The site considered here, on the L-threonylcarbamoyladenylate synthase of Micromonosporaceae, posed a mixed chemical problem. It combined a strand, whose backbone offered hydrogen bonds, with a partly hydrophobic helix and charged loops, so a binder had to cover nonpolar surface without stranding polar groups. All structures and binding outcomes below were predicted, and none was tested experimentally.

The target sequence was: MKLIRPDELPLAIEALEAGELVVVPTRRWYMICANACDHVACARIYAGKGRPRSKSLAYILPSLGAADERFIMTPAAIQLASDFWPGDLAMILRWRDSEYAEQHLSVGVPNALVTLDSGLLGQLAGRSRVPIVATTANLSDPSKAFGPADHSSRG

The starting minibinder, of 69 residues, was: QELSSKDDHMIIDRPLSKKTLRRILKILEKFGDENSKKIRKRIRKILKEHEDDDDDDEEYEIVVEDDDQ

Folding the sequences together gives this model.
Amino acid sequence: MKLIRPDELPLAIEALEAGELVVVPTRRWYMICANACDHVACARIYAGKGRPRSKSLAYILPSLGAADERFIMTPAAIQLASDFWPGDLAMILRWRDSEYAEQHLSVGVPNALVTLDSGLLGQLAGRSRVPIVATTANLSDPSKAFGPADHSSRG
Amino acid sequence: QELSSKDDHMIIDRPLSKKTLRRILKILEKFGDENSKKIRKRIRKILKEHEDDDDDDEEYEIVVEDDDQ
């Protein structure tokens, strides 16, 4: 698990694609990130946190266009996204293809918590070729974030 | 996941300032669907409960609890 600085995005993308966890600073919190397709990596987030504040991980959109492609966007959701994304808003949105999401991603279904982040996390999601999930890190010090726990045990 | 599994859209992950809540409220007044009504009702409650607070940087979560009316 690596704490990411702005000039380290390419390394972060490689780490996520390799199944590693990445810690990204945001305005309020550090966020632990994983490749949403990598169920082993996502399981490490839950195990490492012990008690997540939410049962599902947040889906970090790669772009505004992806919101309409992947989720049912009501007129209200479209307007909120137009006004606040990228930015400070997260919304619960229904997957257009919840069966695919359930089978291939570690996300909430039939609804996911969704945001298009404006900071470093948003840049990570937009540049990555893999879908990103994230949740708050419960650590006050980034140096105490979980390291690369490569226990290949099933948990 | 205290989140509704229905077709609702909820804003729960990022605490929002009163300024941002007022903007959301203004935007949502245009929409009459039940989810928009629930969110507006919740925002109005937060803004009323904190109307004496002059710290616009204070942030509040919009949480739609169990079976909101």

In the starting model, binder residues 10 to 15 ran along the target from I92 past L89 and D88 to R28. The binder's first helix and the following F31 covered target residues P75 to F84. Each mutant was compared with the working design, the best found up to that point. Throughout, mutated residues are the binder's and the partners they contact are the target's.

With R14->N/I24->L/L28->I, the binder ended up with far worse predicted binding. R14 had formed a salt bridge with D88, I24 had rested on L80 and F84, and L28 on L80. The mutant could not be placed reliably on the target, so the lost charge and the reshaped helix face could not be told apart as causes.

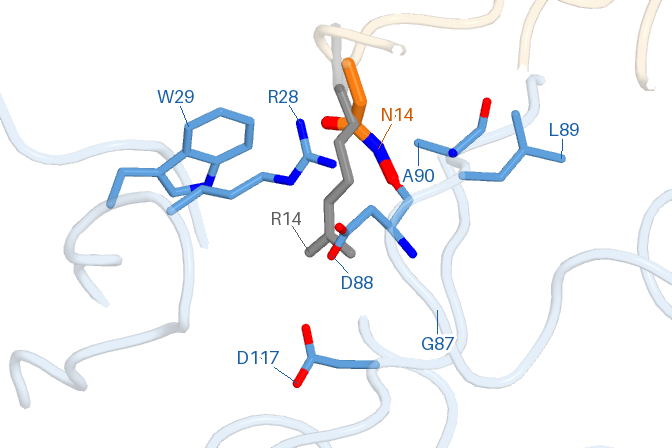
R14->N near target R28, D88 and L89, with the old side chain in gray, the new one in orange and target residues in blue. The close-ups each come from a single predicted structure, whose polar contacts are dashed; the text goes by what most predictions agree on, which may be fewer bonds.

For D7->E/V63->T, predicted binding moved in neither direction. Loop position 7 and position 63, in the second strand, made no persistent target contact before or after, which probably explained the tolerance. The mutations were not kept.

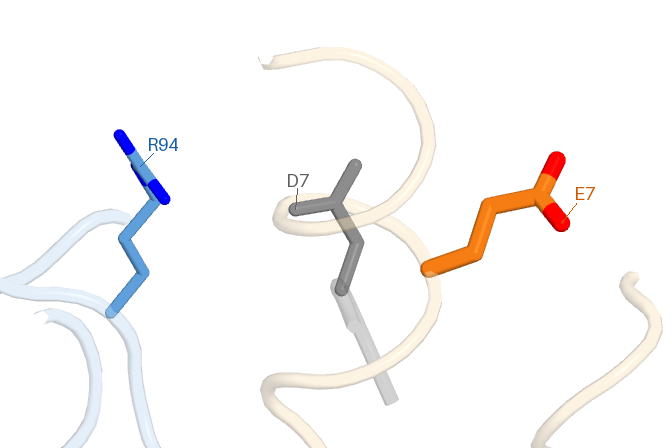
D7->E near target R94.

The R14->L/D33->Q mutant showed greatly reduced predicted binding. Leucine could not reproduce the salt bridge to D88, while D33, in the loop after the first helix, had only grazed A76. No dependable binding mode emerged to show which mutation mattered.

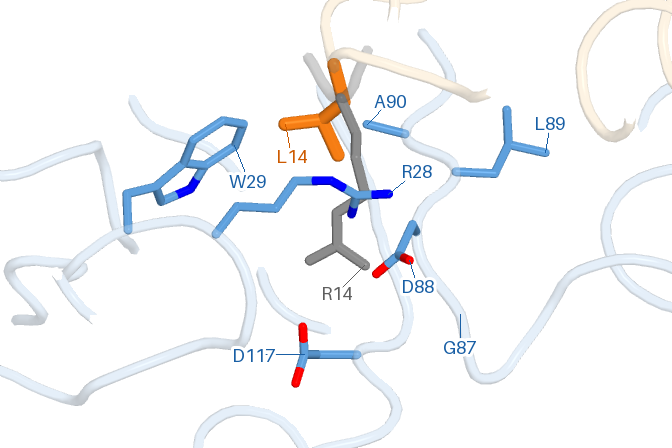
R14->L near target R28, D88 and L89.

The affinity of M10->W/E59->V probably stayed level with that of the working design, which was retained. M10 had lain against I92 and shared a backbone hydrogen bond with it, whereas tryptophan merely brushed M91 and I92. Valine gave up the salt bridges from E59 to target R27 and R28, and the binder shifted. The contacts did not explain why these losses cost so little.

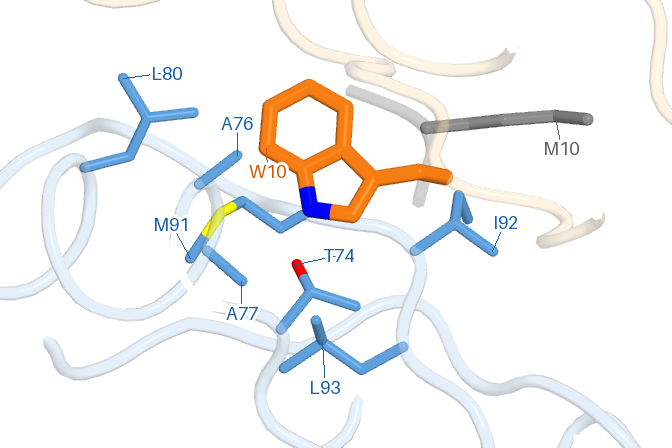
M10->W near target M91 and I92, with the old binder laid onto the new pose.

Against the target, L3->E/R14->K/S36->A made for a far worse binder in prediction, with no credible placement. L3 had packed against I92, and S36, in the second helix, had scarcely reached A76. Lysine preserved the charge at position 14, so that charge alone was evidently insufficient, although glutamate beside the nonpolar I92 may also have been costly.

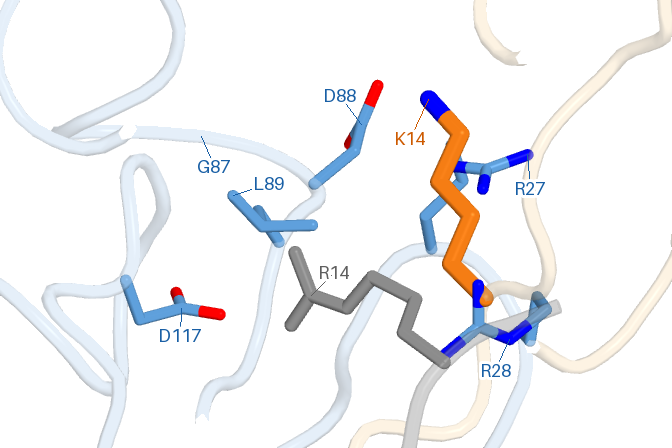
R14->K near target R28 and D88, with the mutant laid onto the earlier design's pose.

From I11->G/R14->T followed a large enhancement of predicted binding, and this mutant became the working design. I11 had packed on L89, whereas G11 formed a backbone hydrogen bond with I92. T14 exchanged the salt bridge for hydrogen bonds to target R28 and the D88 backbone, and itself lay against L89. Binder H9 and D13 also gained contact with I92, and M10 with A77. The strand had apparently reseated, perhaps helped by the removal of bulk at 11 and by threonine's preference for extended backbone. Neither mutation could be credited alone, but the salt bridge was clearly dispensable in this setting.

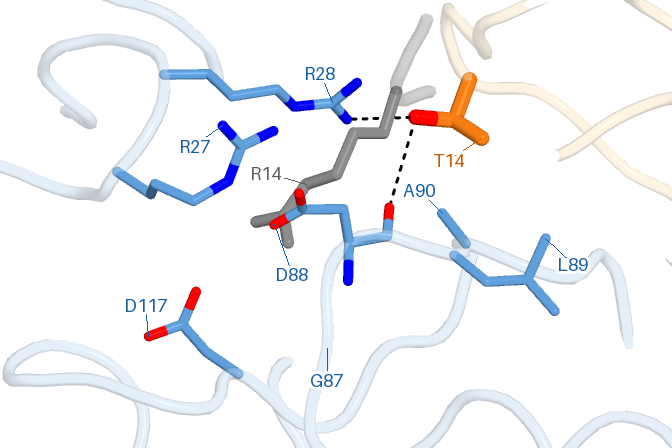
R14->T near target R28, D88 and L89.

With P15->R/I27->V, the binder was predicted to bind better, and both mutations were carried forward. Arginine kept proline's backbone hydrogen bond to target R28 and its contact with W29. In the helix, the smaller valine held Q79 and L80 but withdrew from D83 and F84. Binder L16 settled onto D88 and L89, while T14 lost its bond to R28. The added packing at the end of the strand may have outweighed the losses.

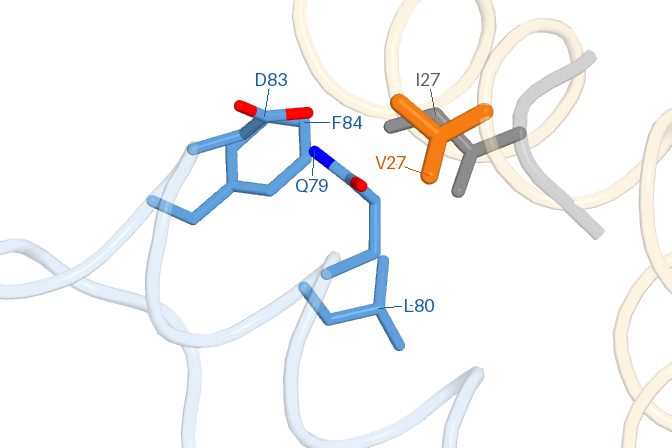
I27->V near target Q79, L80, D83 and F84.

For M10->L/E58->K/E65->R, predicted binding moved upward, giving a new working design. Leucine retained methionine's contacts with A76, A77 and M91 but not L80. Position 58 stayed off the interface, and position 65 stayed against I92. These contacts offered no evident reason for the gain, although the binder's reduced negative charge could have contributed.

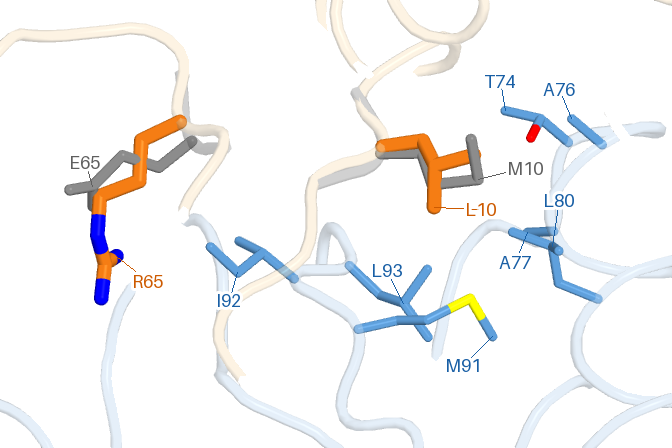
M10->L and E65->R near target A76, A77, M91 and I92.

The D8->N/L28->Q mutant showed sharply reduced predicted binding and was discarded. Position 8 touched T74 only lightly in either form. Glutamine still met L80, but set an amide against a hydrocarbon side chain, a plausible desolvation penalty. Binder H9 also left I92.

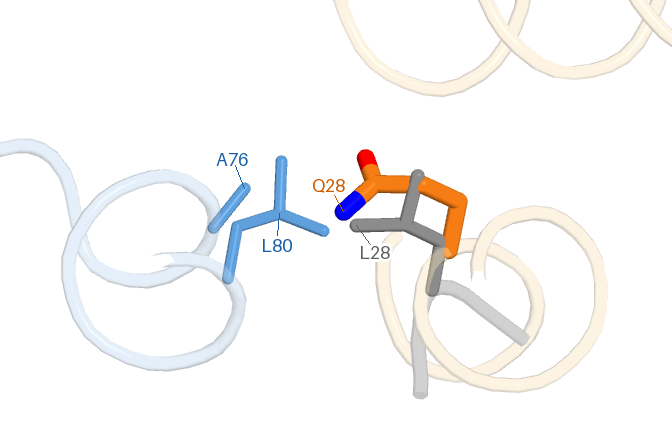
L28->Q near target A76 and L80.

The affinity of D13->F/F31->M probably sank far below that of the working design. Phenylalanine at 13 kept I92 and reached L113, but the backbone hydrogen bond to A90 disappeared, as did the contact of binder H9 with I92. M31 covered P75, A76 and Q79 as F31 had, though with a flexible chain in place of a flat ring. Either mutation could have been responsible.

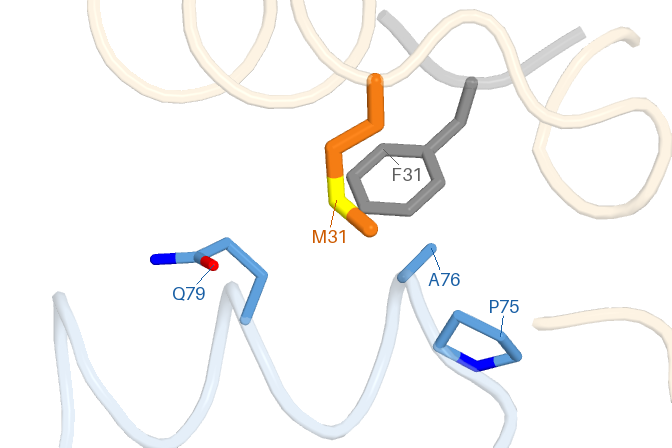
F31->M near target P75, A76 and Q79.

D13->F/R23->Y made for a much worse binder in prediction. Here F13 kept the bond to A90 and traded I92 for L113, while helical Y23 retained F84 and added packing and a hydrogen bond to D83. However, binder T14 lost A90, and L16 lost D88 and L89. Since both F13 mutants shed contacts along this segment, the bulky ring may have disturbed its fit.

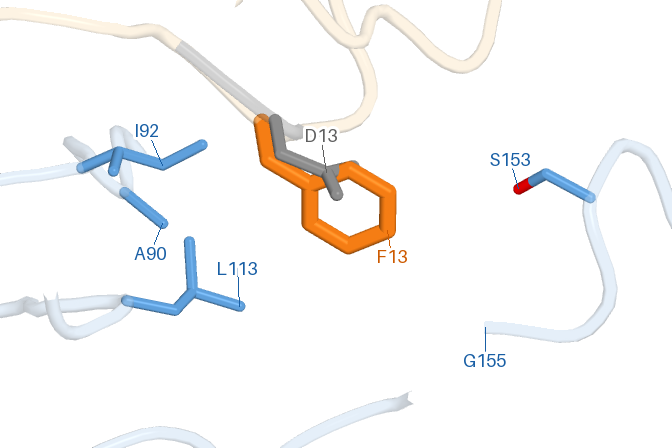
D13->F near target A90, I92 and L113.

From T20->V/D33->Q followed a severe impairment of predicted binding. Valine sat on F84 as threonine had, and Q33 lost the marginal contact with A76. Further away, binder L10 left A76 and D13 left I92. The local changes hardly accounted for so large an effect, though threonine's hydroxyl or the aspartate may have supported the binder's own fold.

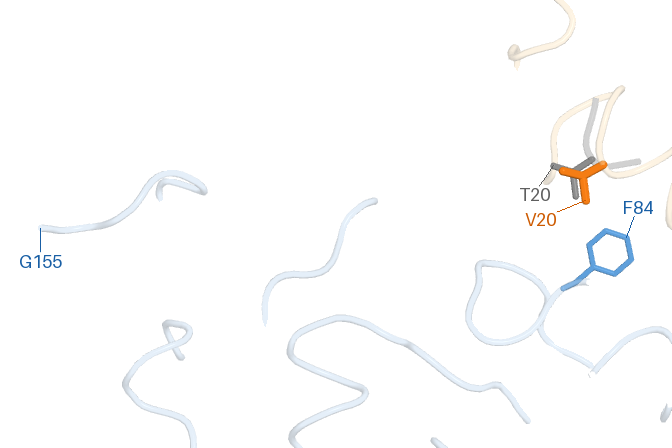
T20->V near target F84.

With R15->K/R23->A, the binder was predicted to bind about as well as before, and the working design stood. Lysine preserved the backbone bond to target R28 and the packing on W29, and alanine still reached F84. Neither guanidinium group therefore seemed necessary.

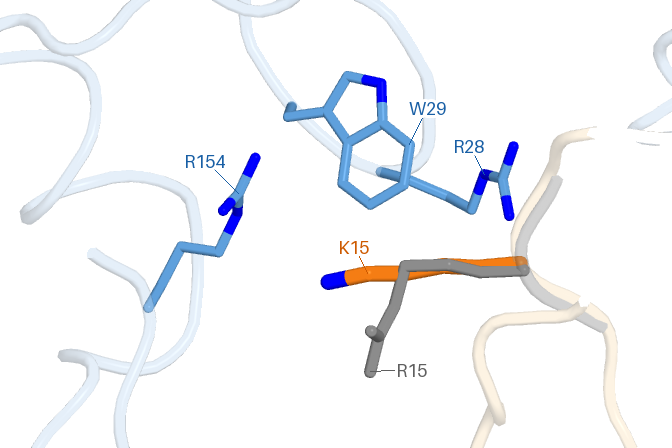
R15->K near target R28 and W29.

For L10->K/L16->E/D33->E, predicted binding moved steeply downward, and no reliable complex was obtained. L10 had occupied the nonpolar patch of A76, A77 and M91, L16 had covered D88 and L89, and D33 had been peripheral. Charge at either leucine position was probably unfavorable, with glutamate also liable to repel D88.

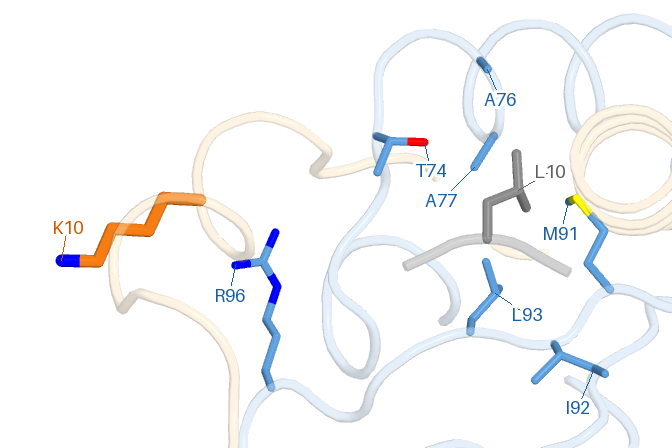
L10->K near target A76, A77 and M91, with the mutant laid onto the earlier design's pose.

The K6->W/D7->G/D33->F mutant showed greatly reduced predicted binding. W6 packed on I72 in place of the backbone hydrogen bond from K6 to R94, and G7 lost faint contacts with I72 and R94. F33 spread over P75, A76 and Q79, the patch used by binder F31. Meanwhile binder H9 left I92 and N111, and T14 left L89, suggesting that the new aromatic contacts came at the strand's expense.

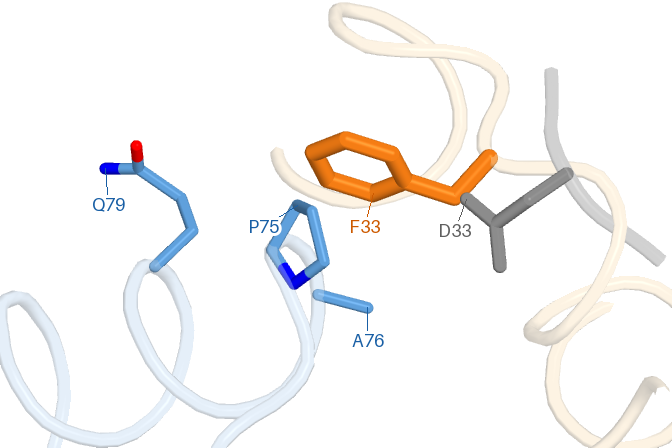
D33->F near target P75, A76 and Q79, with the old binder laid onto the new pose.

The affinity of L10->M/R23->Q probably remained level with that of the working design, and the mutant was not adopted. Methionine regained L80 and glutamine kept F84. Binder H9 lost I92 and N111 without evident cost, so its departure was unlikely to explain the earlier declines by itself.

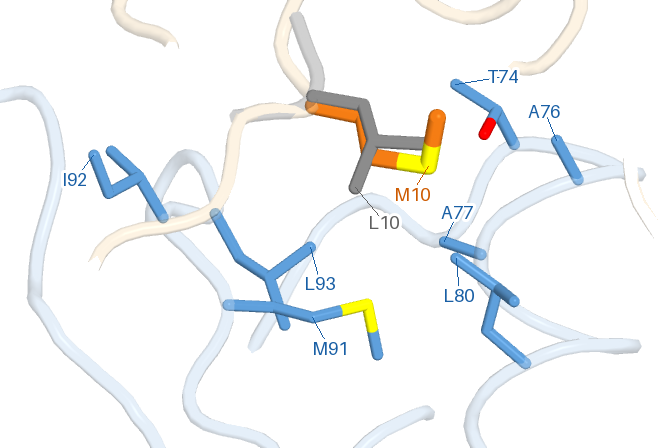
L10->M near target A76, A77, L80 and M91.

D7->Y/I12->V/T20->N left predicted binding essentially unchanged and was not kept. Y7 remained at the fringe of I72 and R94. V12 replaced firm packing on L89 with light contact from L89 to I92, and N20 only skimmed F84. Binder L16 also lost L89, but new hydrogen bonds from T14 and R23 to the backbones of A90 and D83, respectively, may have compensated.

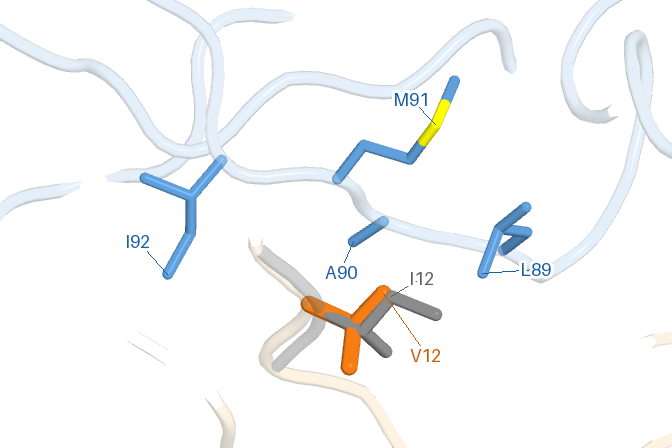
I12->V near target L89, A90, M91 and I92.

The best design overall thus carried M10->L/I11->G/R14->T/P15->R/I27->V/E58->K/E65->R. It was predicted to bind far better than the start, through a confidently modelled interface.

Its sequence was: QELSSKDDHLGIDTRLSKKTLRRILKVLEKFGDENSKKIRKRIRKILKEHEDDDDDDKEYEIVVRDDDQ

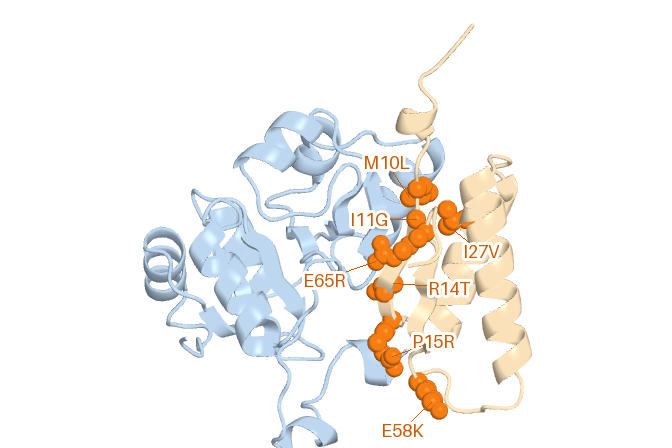
The whole final complex, with the target in pale blue, the binder in pale orange and side chains that differ from the start as orange spheres.

The predictions favored, above all, a binder strand paired closely with the target's. Binder G11 and D13 bonded through their backbones to I92 and A90, T14 to the backbone of D88, and position 15, as arginine or lysine, to target R28. Glycine at 11 with threonine at 14 was the favored combination, flanked by leucine or methionine at 10 and leucine at 16. Against the target helix, the favored design presented nonpolar side chains, with binder I24, V27 and L28 around L80, and F31 over P75, A76 and Q79. Binder position 23 tolerated alanine and glutamine, and position 7 also accepted substitution.

The predictions argued against charge at binder positions 10 and 16, phenylalanine at 13, glutamine at 28 and replacement of D33, which accompanied a large decline whenever it was tried. Because every mutant combined several mutations, these cautions remained inferences. Added aromatic contacts did not help when the strand lost contacts in return.